Variants of a nanobody against a Rotaria PDZ domain-containing protein

The target is a PDZ domain-containing protein from Rotaria.

Target sequence: MCQELPTFDYKDHWQEEEIVLERSSNDNDTSLGFRIAGGNDQPFVENFTSIIVIHITENGLVDRDGRLKLYDIILRVNGVDYSNIKHQTAVRILKMSRNIVQLLIRRLVPQLIEVIELKYSNGN

Starting nanobody, numbered sequentially rather than by an antibody scheme: QLQLVESGGGLVQAGGSMRLSCAASRNIELFTVGWHRQAPGKQRELVAKISFTKTAYADSVKGRFTISRDNTKNTVYLQMNSLKVEDTAVYYCAAVIIALGLDYWGQGTQVTVSS

Modelled complex:
Amino acid sequence: MCQELPTFDYKDHWQEEEIVLERSSNDNDTSLGFRIAGGNDQPFVENFTSIIVIHITENGLVDRDGRLKLYDIILRVNGVDYSNIKHQTAVRILKMSRNIVQLLIRRLVPQLIEVIELKYSNGN
Amino acid sequence: QLQLVESGGGLVQAGGSMRLSCAASRNIELFTVGWHRQAPGKQRELVAKISFTKTAYADSVKGRFTISRDNTKNTVYLQMNSLKVEDTAVYYCAAVIIALGLDYWGQGTQVTVSS
Repeated sequence: MCQELPTFDYKDHWQEEEIVLERSSNDNDTSLGFRIAGGNDQPFVENFTSIIVIHITENGLVDRDGRLKLYDIILRVNGVDYSNIKHQTAVRILKMSRNIVQLLIRRLVPQLIEVIELKYSNGN
Repeated sequence: QLQLVESGGGLVQAGGSMRLSCAASRNIELFTVGWHRQAPGKQRELVAKISFTKTAYADSVKGRFTISRDNTKNTVYLQMNSLKVEDTAVYYCAAVIIALGLDYWGQGTQVTVSS
């Protein structure tokens, strides 16, 4: 009988997506409409220093675009590597971005998320 | 490292009440936290979970068990009322963010309900 709980070994089940966001030229001071956590100086949890999306503002640019999701890992912004970056540097680069913002993100493949959710679902 | 420590288990008579605590070593507000149980010879099952303010319960405990969260103490509670012998199990706390592939488990606390 196995009493060991399953661990999330998902190393082979990540997908990457490039998302290009565009601000209107009339909205130069408008926030992109999402918040991040992480950074090599502010890990989300021990050994998890990735920059991750933790909030998407309702009806903001990102929400209206619809491609960026809660808990997406940001790997690159306009060519700048986000995989080993300080938190405030990551925030500053996003805030100072011009009207074209290229994001490379990583997320778990949907099929794995469904399997894990069924495992944690209540009762069936 | 995020550590979860369960406490509050023990021996209780059928019909009695017991409160389990799951203390986290850091803030777990963004996590979905669940109580799971495993009785001898049975598969582990979800008992209750809480994500922000939303809760869900296994049918077998609905109306008797209540999960709650105190983020100022990094602690999640399971209030168990009207306990039955069938509730006897090791109870585990888990904190999970599926989208990030993060899950953390406690070592469990024994709950024994005697007739």

None of these binders has been made or assayed; all structures and binding outcomes are predictions.

The starting nanobody is the initial reference. The first candidate makes I98→V in CDR3, where isoleucine rests against the target's helical residues I113, I116, E117 and Y120. If this substitution were made, binding would probably be little changed, so the reference stays. Valine loses Y120 but keeps the other partners, which may be enough for a slightly smaller hydrophobic side chain.

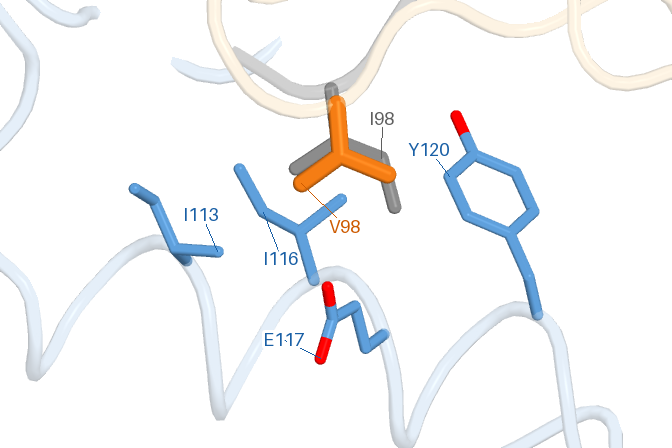
Binder I98→V, with the old side chain gray, the new one orange, and target I113, I116, E117 and Y120 blue. Only one of the repeated predictions is pictured each time, with dashes for its possible hydrogen bonds; the description keeps to bonds found in a majority of the models.

L102→H replaces a CDR3 leucine that lies against target loop residues F44 and F48. Owing to this substitution, the complex is predicted to weaken greatly, and L102 stays. No reliable binding pose emerges. Histidine's polar ring is probably a poor replacement for leucine between these phenylalanines.

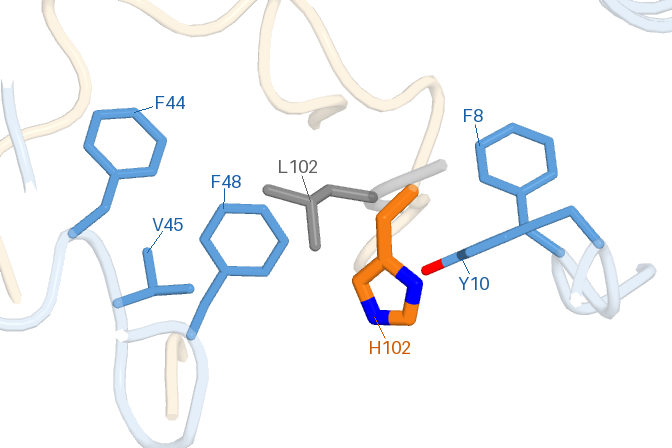
L102→H laid onto the reference pose, near target F44, V45 and F48.

D103→E lengthens a CDR3 aspartate that only grazes target Y120. Our calculations indicate that it is roughly neutral toward complex formation, and it is not kept. Glutamate leans on Y120 and hydrogen bonds to it, but the cost of ordering a longer side chain may cancel that gain.

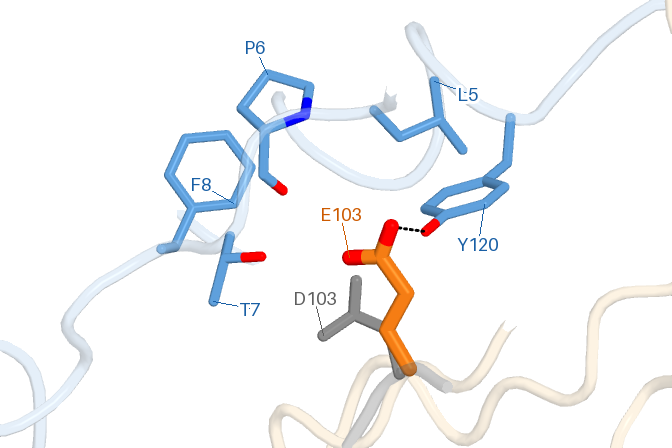
D103→E beside target L5, P6, T7, F8 and Y120.

Y57→H alters a CDR2 residue that shares a backbone hydrogen bond with target N122. Predicted affinity comes out level, leaving the reference unchanged. Histidine makes no lasting target contact, suggesting that the original bond contributes little.

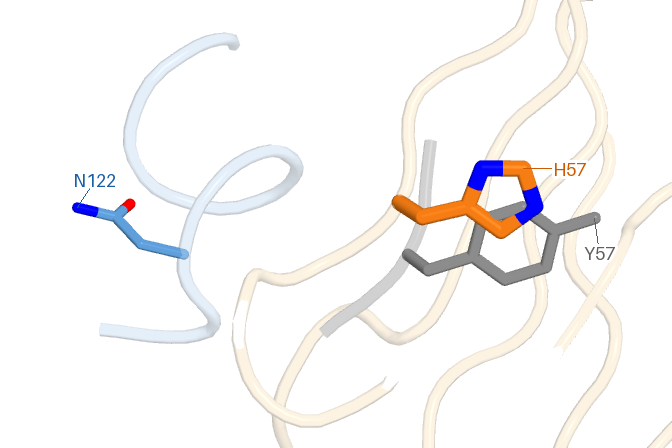
Y57→H beside target N122.

The next candidate combines V96→A and L102→Q in CDR3, where valine touches target Y120 and leucine touches F44 and F48. With both on the binder, predicted binding is far below the reference, and neither is kept. The complex cannot be modelled confidently. Both substitutions remove hydrophobic surface, a plausible cause, though their effects cannot be separated.

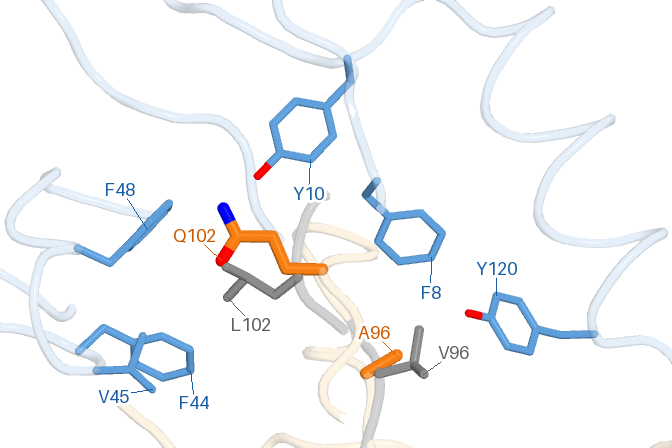
V96→A and L102→Q laid onto the reference pose, near target F44, F48 and Y120.

I98→L and L102→I exchange isomers at the positions facing the target helix and the F44 and F48 pair, respectively. If both were made, binding would probably be compromised, so the reference stands. The resulting pose is uncertain. Since size and hydrophobicity hardly change, branching probably matters at one or both sites.

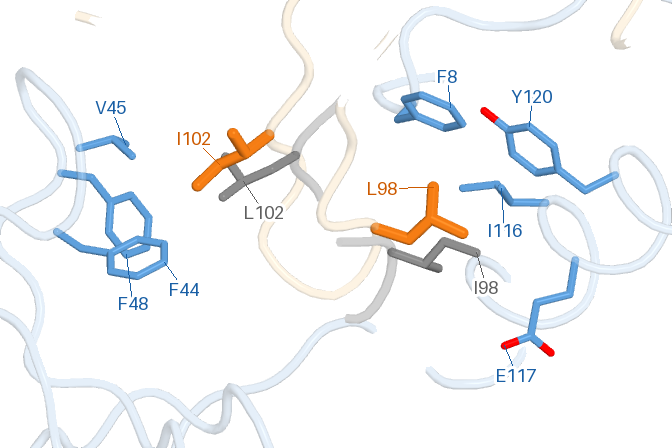
I98→L and L102→I with target F44, F48, I116, E117 and Y120.

I97→Q replaces a CDR3 isoleucine nestled against target F44 and Y71. Owing to this change, the complex is expected to weaken sharply, and I97 remains. The model finds no convincing placement, perhaps because an amide gives up water to sit against these rings without adequate compensation.

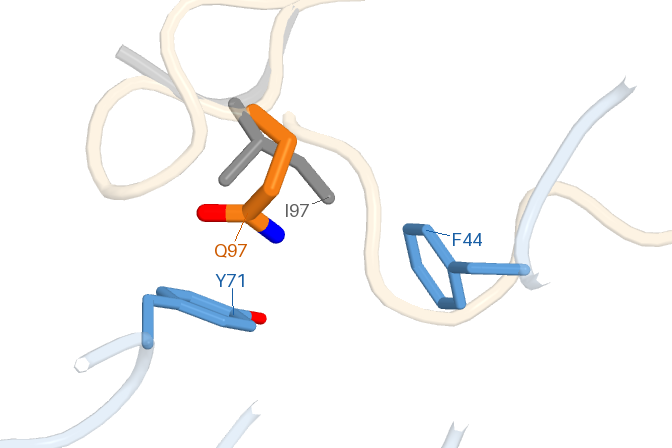
I97→Q laid onto the reference pose, beside target F44 and Y71.

Y104→S removes a CDR3 ring that just brushes target V45. Our calculations indicate that this disfavors complex formation, so tyrosine stays. No dependable pose results, and so faint a contact does not explain the loss. The ring might instead support the shape of CDR3.

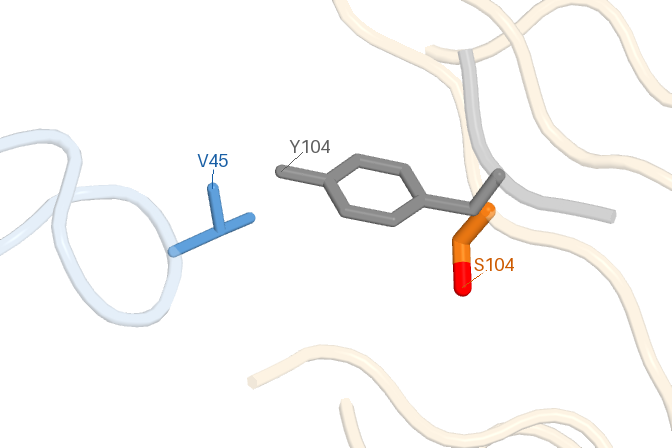
Y104→S beside target V45.

L100→V comes paired with L102→I. In CDR3, L100 sits among target F44, F48, I52 and Y71, while L102 shares the phenylalanines. Predicted affinity drops steeply, and the pair is set aside. The binder cannot be placed reliably. Both new side chains branch nearer the backbone, which may spoil the fit, but this candidate isolates neither.

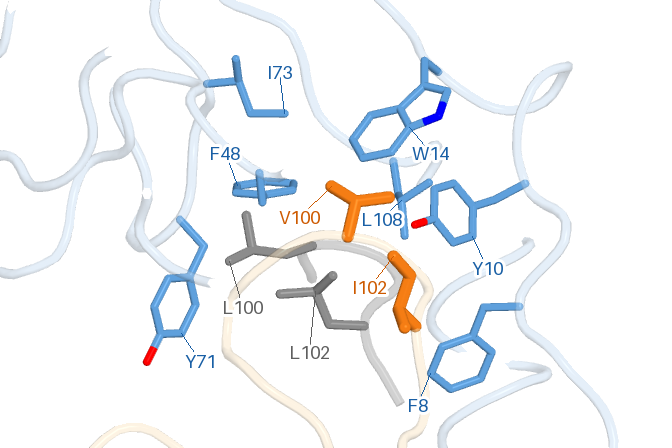
L100→V and L102→I laid onto the reference pose, near target W14, F48, Y71 and I73.

F31→M and I98→M replace a CDR1 ring that meets target F44 and V45 and the isoleucine on the target helix. With these on the binder, computed binding is far down against the reference, which is retained. No trustworthy pose is found. Flexible methionine may lack the defined shape needed at either or both positions.

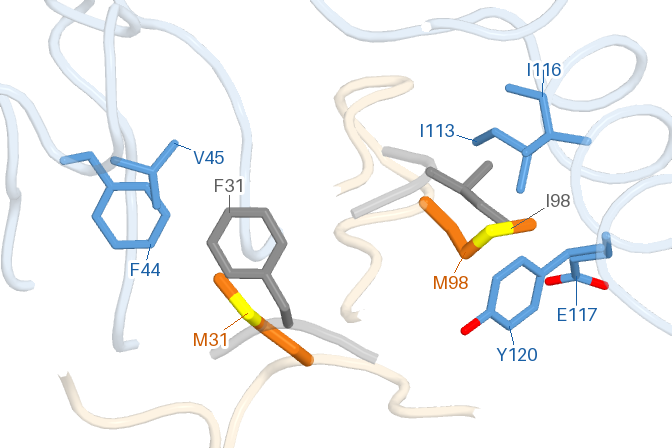
F31→M and I98→M with target F44, V45, I113, I116, E117 and Y120.

Another candidate joins F31→M with I97→T. Both original residues touch target F44, with F31 also reaching V45 and I97 reaching Y71. If these substitutions were made, binding would probably suffer severely, so neither carries forward. The new contacts are uncertain, but together the changes likely thin the hydrophobic cover around F44.

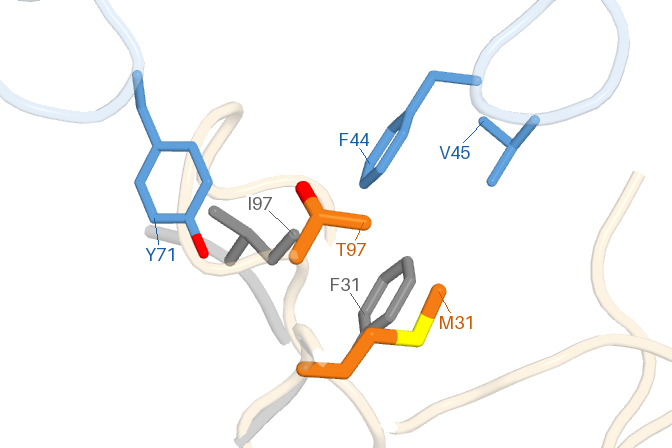
F31→M and I97→T laid onto the reference pose, near target F44, V45 and Y71.

A99→I enlarges a CDR3 alanine that lies against target Y71. Owing to this substitution, the modelled complex weakens greatly, and alanine stays. There is no credible pose to inspect. The space beside Y71 may accommodate a methyl group but not a branched chain.

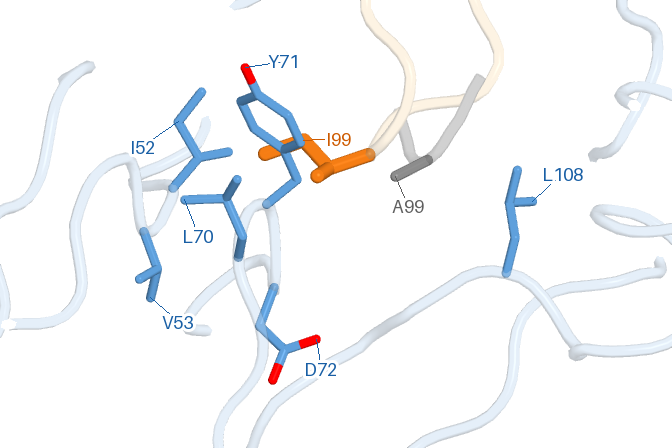
A99→I laid onto the reference pose, near target I52, L70, Y71 and D72.

L100→Y puts an aromatic ring where leucine meets target F44, F48, I52 and Y71. Our calculations indicate that this strongly disfavors complex formation, and the reference holds. The binding geometry is unresolved. Tyrosine is probably too bulky for this site, or its hydroxyl finds no partner there.

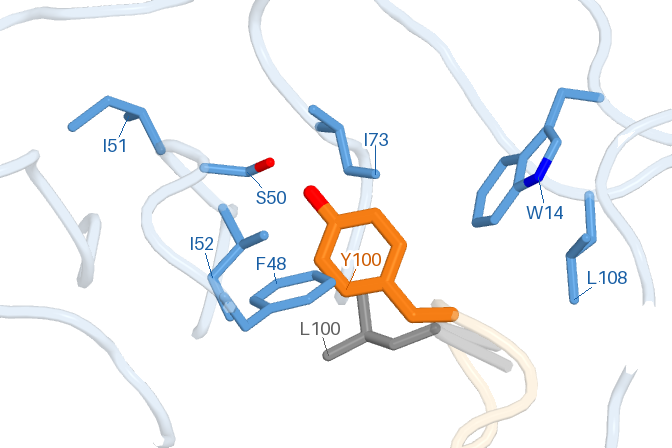
L100→Y laid onto the reference pose, near target W14, F48, I52 and I73.

G101→A adds a methyl group to a CDR3 glycine that scarcely reaches target Y10 and L108. Predicted affinity rises, and this candidate becomes the reference. The pose shifts, with A101 settling against target K11 and W14. Binder framework residues H36 and R44 gain contact with target E4, including a hydrogen bond from H36, while binder I98 leaves target I113. Alanine may fill spare room or stiffen the loop.

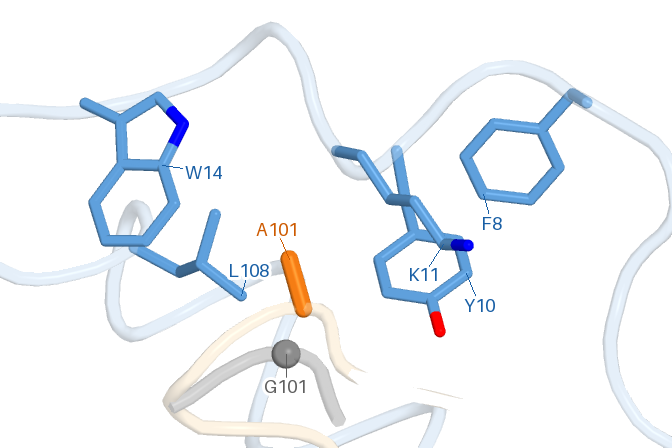
G101→A with target F8, Y10, K11, W14 and L108.

I98→V is tried on this reference, where isoleucine contacts target L5, I116, E117 and Y120. With valine on the binder, predicted binding is about level, so I98 stays. Valine keeps those helical partners but loses L5, and the framework contacts with target E4 disappear. Their loss at little cost suggests that they are dispensable.

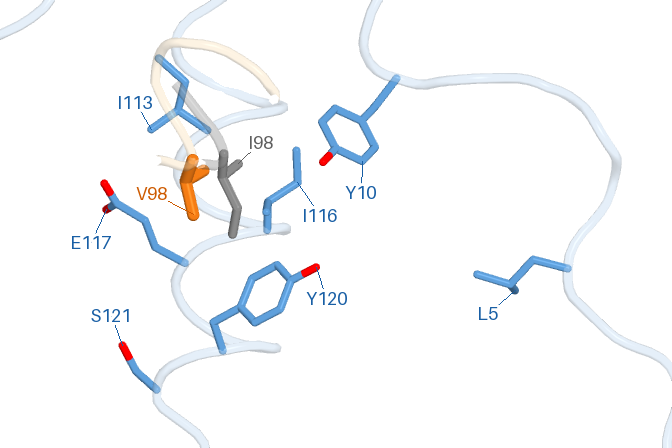
I98→V with target L5, I113, I116, E117 and Y120.

L100→V, on its own, shortens the leucine surrounded by target F44, F48, I52 and Y71. If it were made, binding would probably be badly compromised, and the reference is unchanged. No pose is well supported. Valine likely falls short of surfaces that leucine reaches; together with the tyrosine result, this suggests a narrow tolerance for shape.

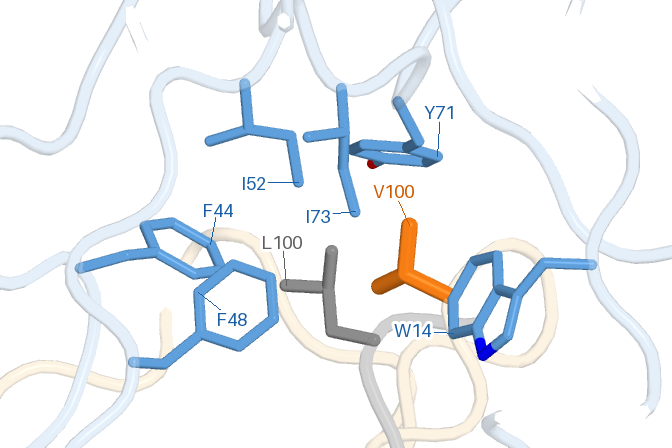
L100→V among target W14, F44, F48, I52, Y71 and I73.

The next candidate pairs V96→Y with I98→V. Both original residues touch target L5 and Y120, and I98 also meets I116 and E117. Owing to the pair, the complex is predicted to strengthen, and both join A101 in the reference. In a shifted pose, Y96 lies against Y120, and V98 spans I113, I116, E117 and Y120. Binder D103 gains packing and a hydrogen bond with Y120, binder L46 reaches target S121, and the E4 contacts vanish. Because I98→V alone is neutral, the tyrosine plausibly drives the gain through aromatic packing, although it may depend on the smaller neighbor.

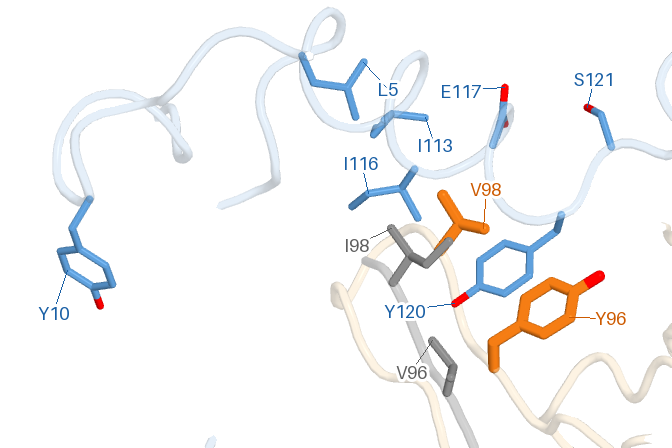
V96→Y and I98→V with target I113, I116, E117, Y120 and S121.

L100→V is applied to the updated reference, whose leucine still contacts target F44, F48, I52 and Y71. Our calculations indicate that it strongly disfavors complex formation, so leucine remains. Again no reliable pose appears, suggesting that the rearranged helix contacts cannot compensate for a poor fit here.

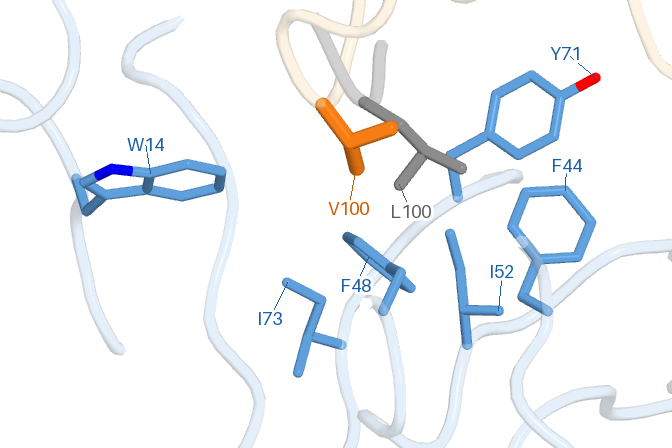
L100→V beside target F44, F48, I52 and Y71.

A101→I enlarges an alanine that, in the current pose, only skims target L108 and I116. Predicted affinity goes up, making this candidate the reference. Isoleucine packs against target Y10 and L108, and binder L102 gains contact with target V45. The progression from glycine through alanine to isoleucine suggests available space that rewards hydrophobic bulk.

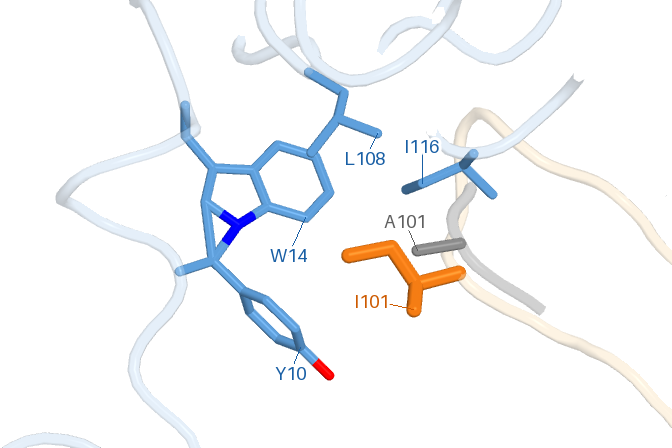
A101→I with target Y10, W14, L108 and I116.

The best design overall carries V96→Y, I98→V and G101→I. It is predicted to bind far better than the start, with moderate confidence in its modelled interface.

Final sequence: QLQLVESGGGLVQAGGSMRLSCAASRNIELFTVGWHRQAPGKQRELVAKISFTKTAYADSVKGRFTISRDNTKNTVYLQMNSLKVEDTAVYYCAAYIVALILDYWGQGTQVTVSS

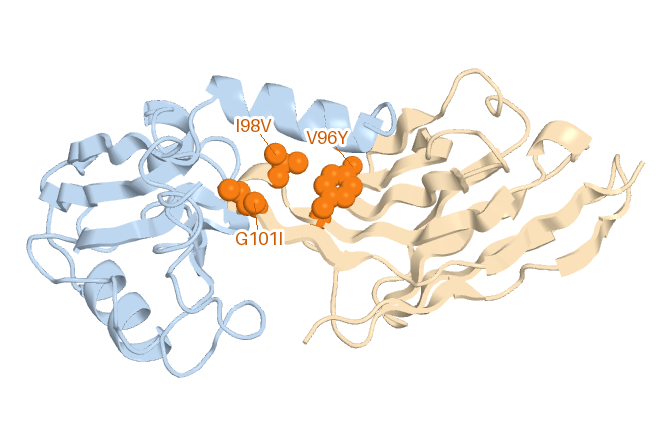
The final complex, with the target pale blue, the binder pale orange and the side chains that differ from the start as orange spheres.

The predictions favor a hydrophobic CDR3 fitted closely around target F44, F48, I52 and Y71. On the binder, that means isoleucine at 97, a small alanine at 99, and leucines at 100 and 102. Position 101 benefits from a larger aliphatic side chain that reaches target Y10 and L108. Binder L30 and F31 complete the cover over F44, while Q1 and R26 hydrogen bond to the same target loop, though none of these is varied alone.

Along the target helix, the favored combination is binder Y96 against Y120 with a compact valine at 98. Binder H36, D103 and W105 also surround Y120, and D103 forms a modelled salt bridge with target K119. Glutamate at binder position 103 and histidine at 57 appear tolerated in the starting design but offer no predicted gain.

The predictions argue against polar replacements at binder positions 97 and 102, added bulk at 99, valine or tyrosine at 100, and serine at 104. Hydrophobicity alone is not enough for this target: each side chain also needs the size and branching that suit its site.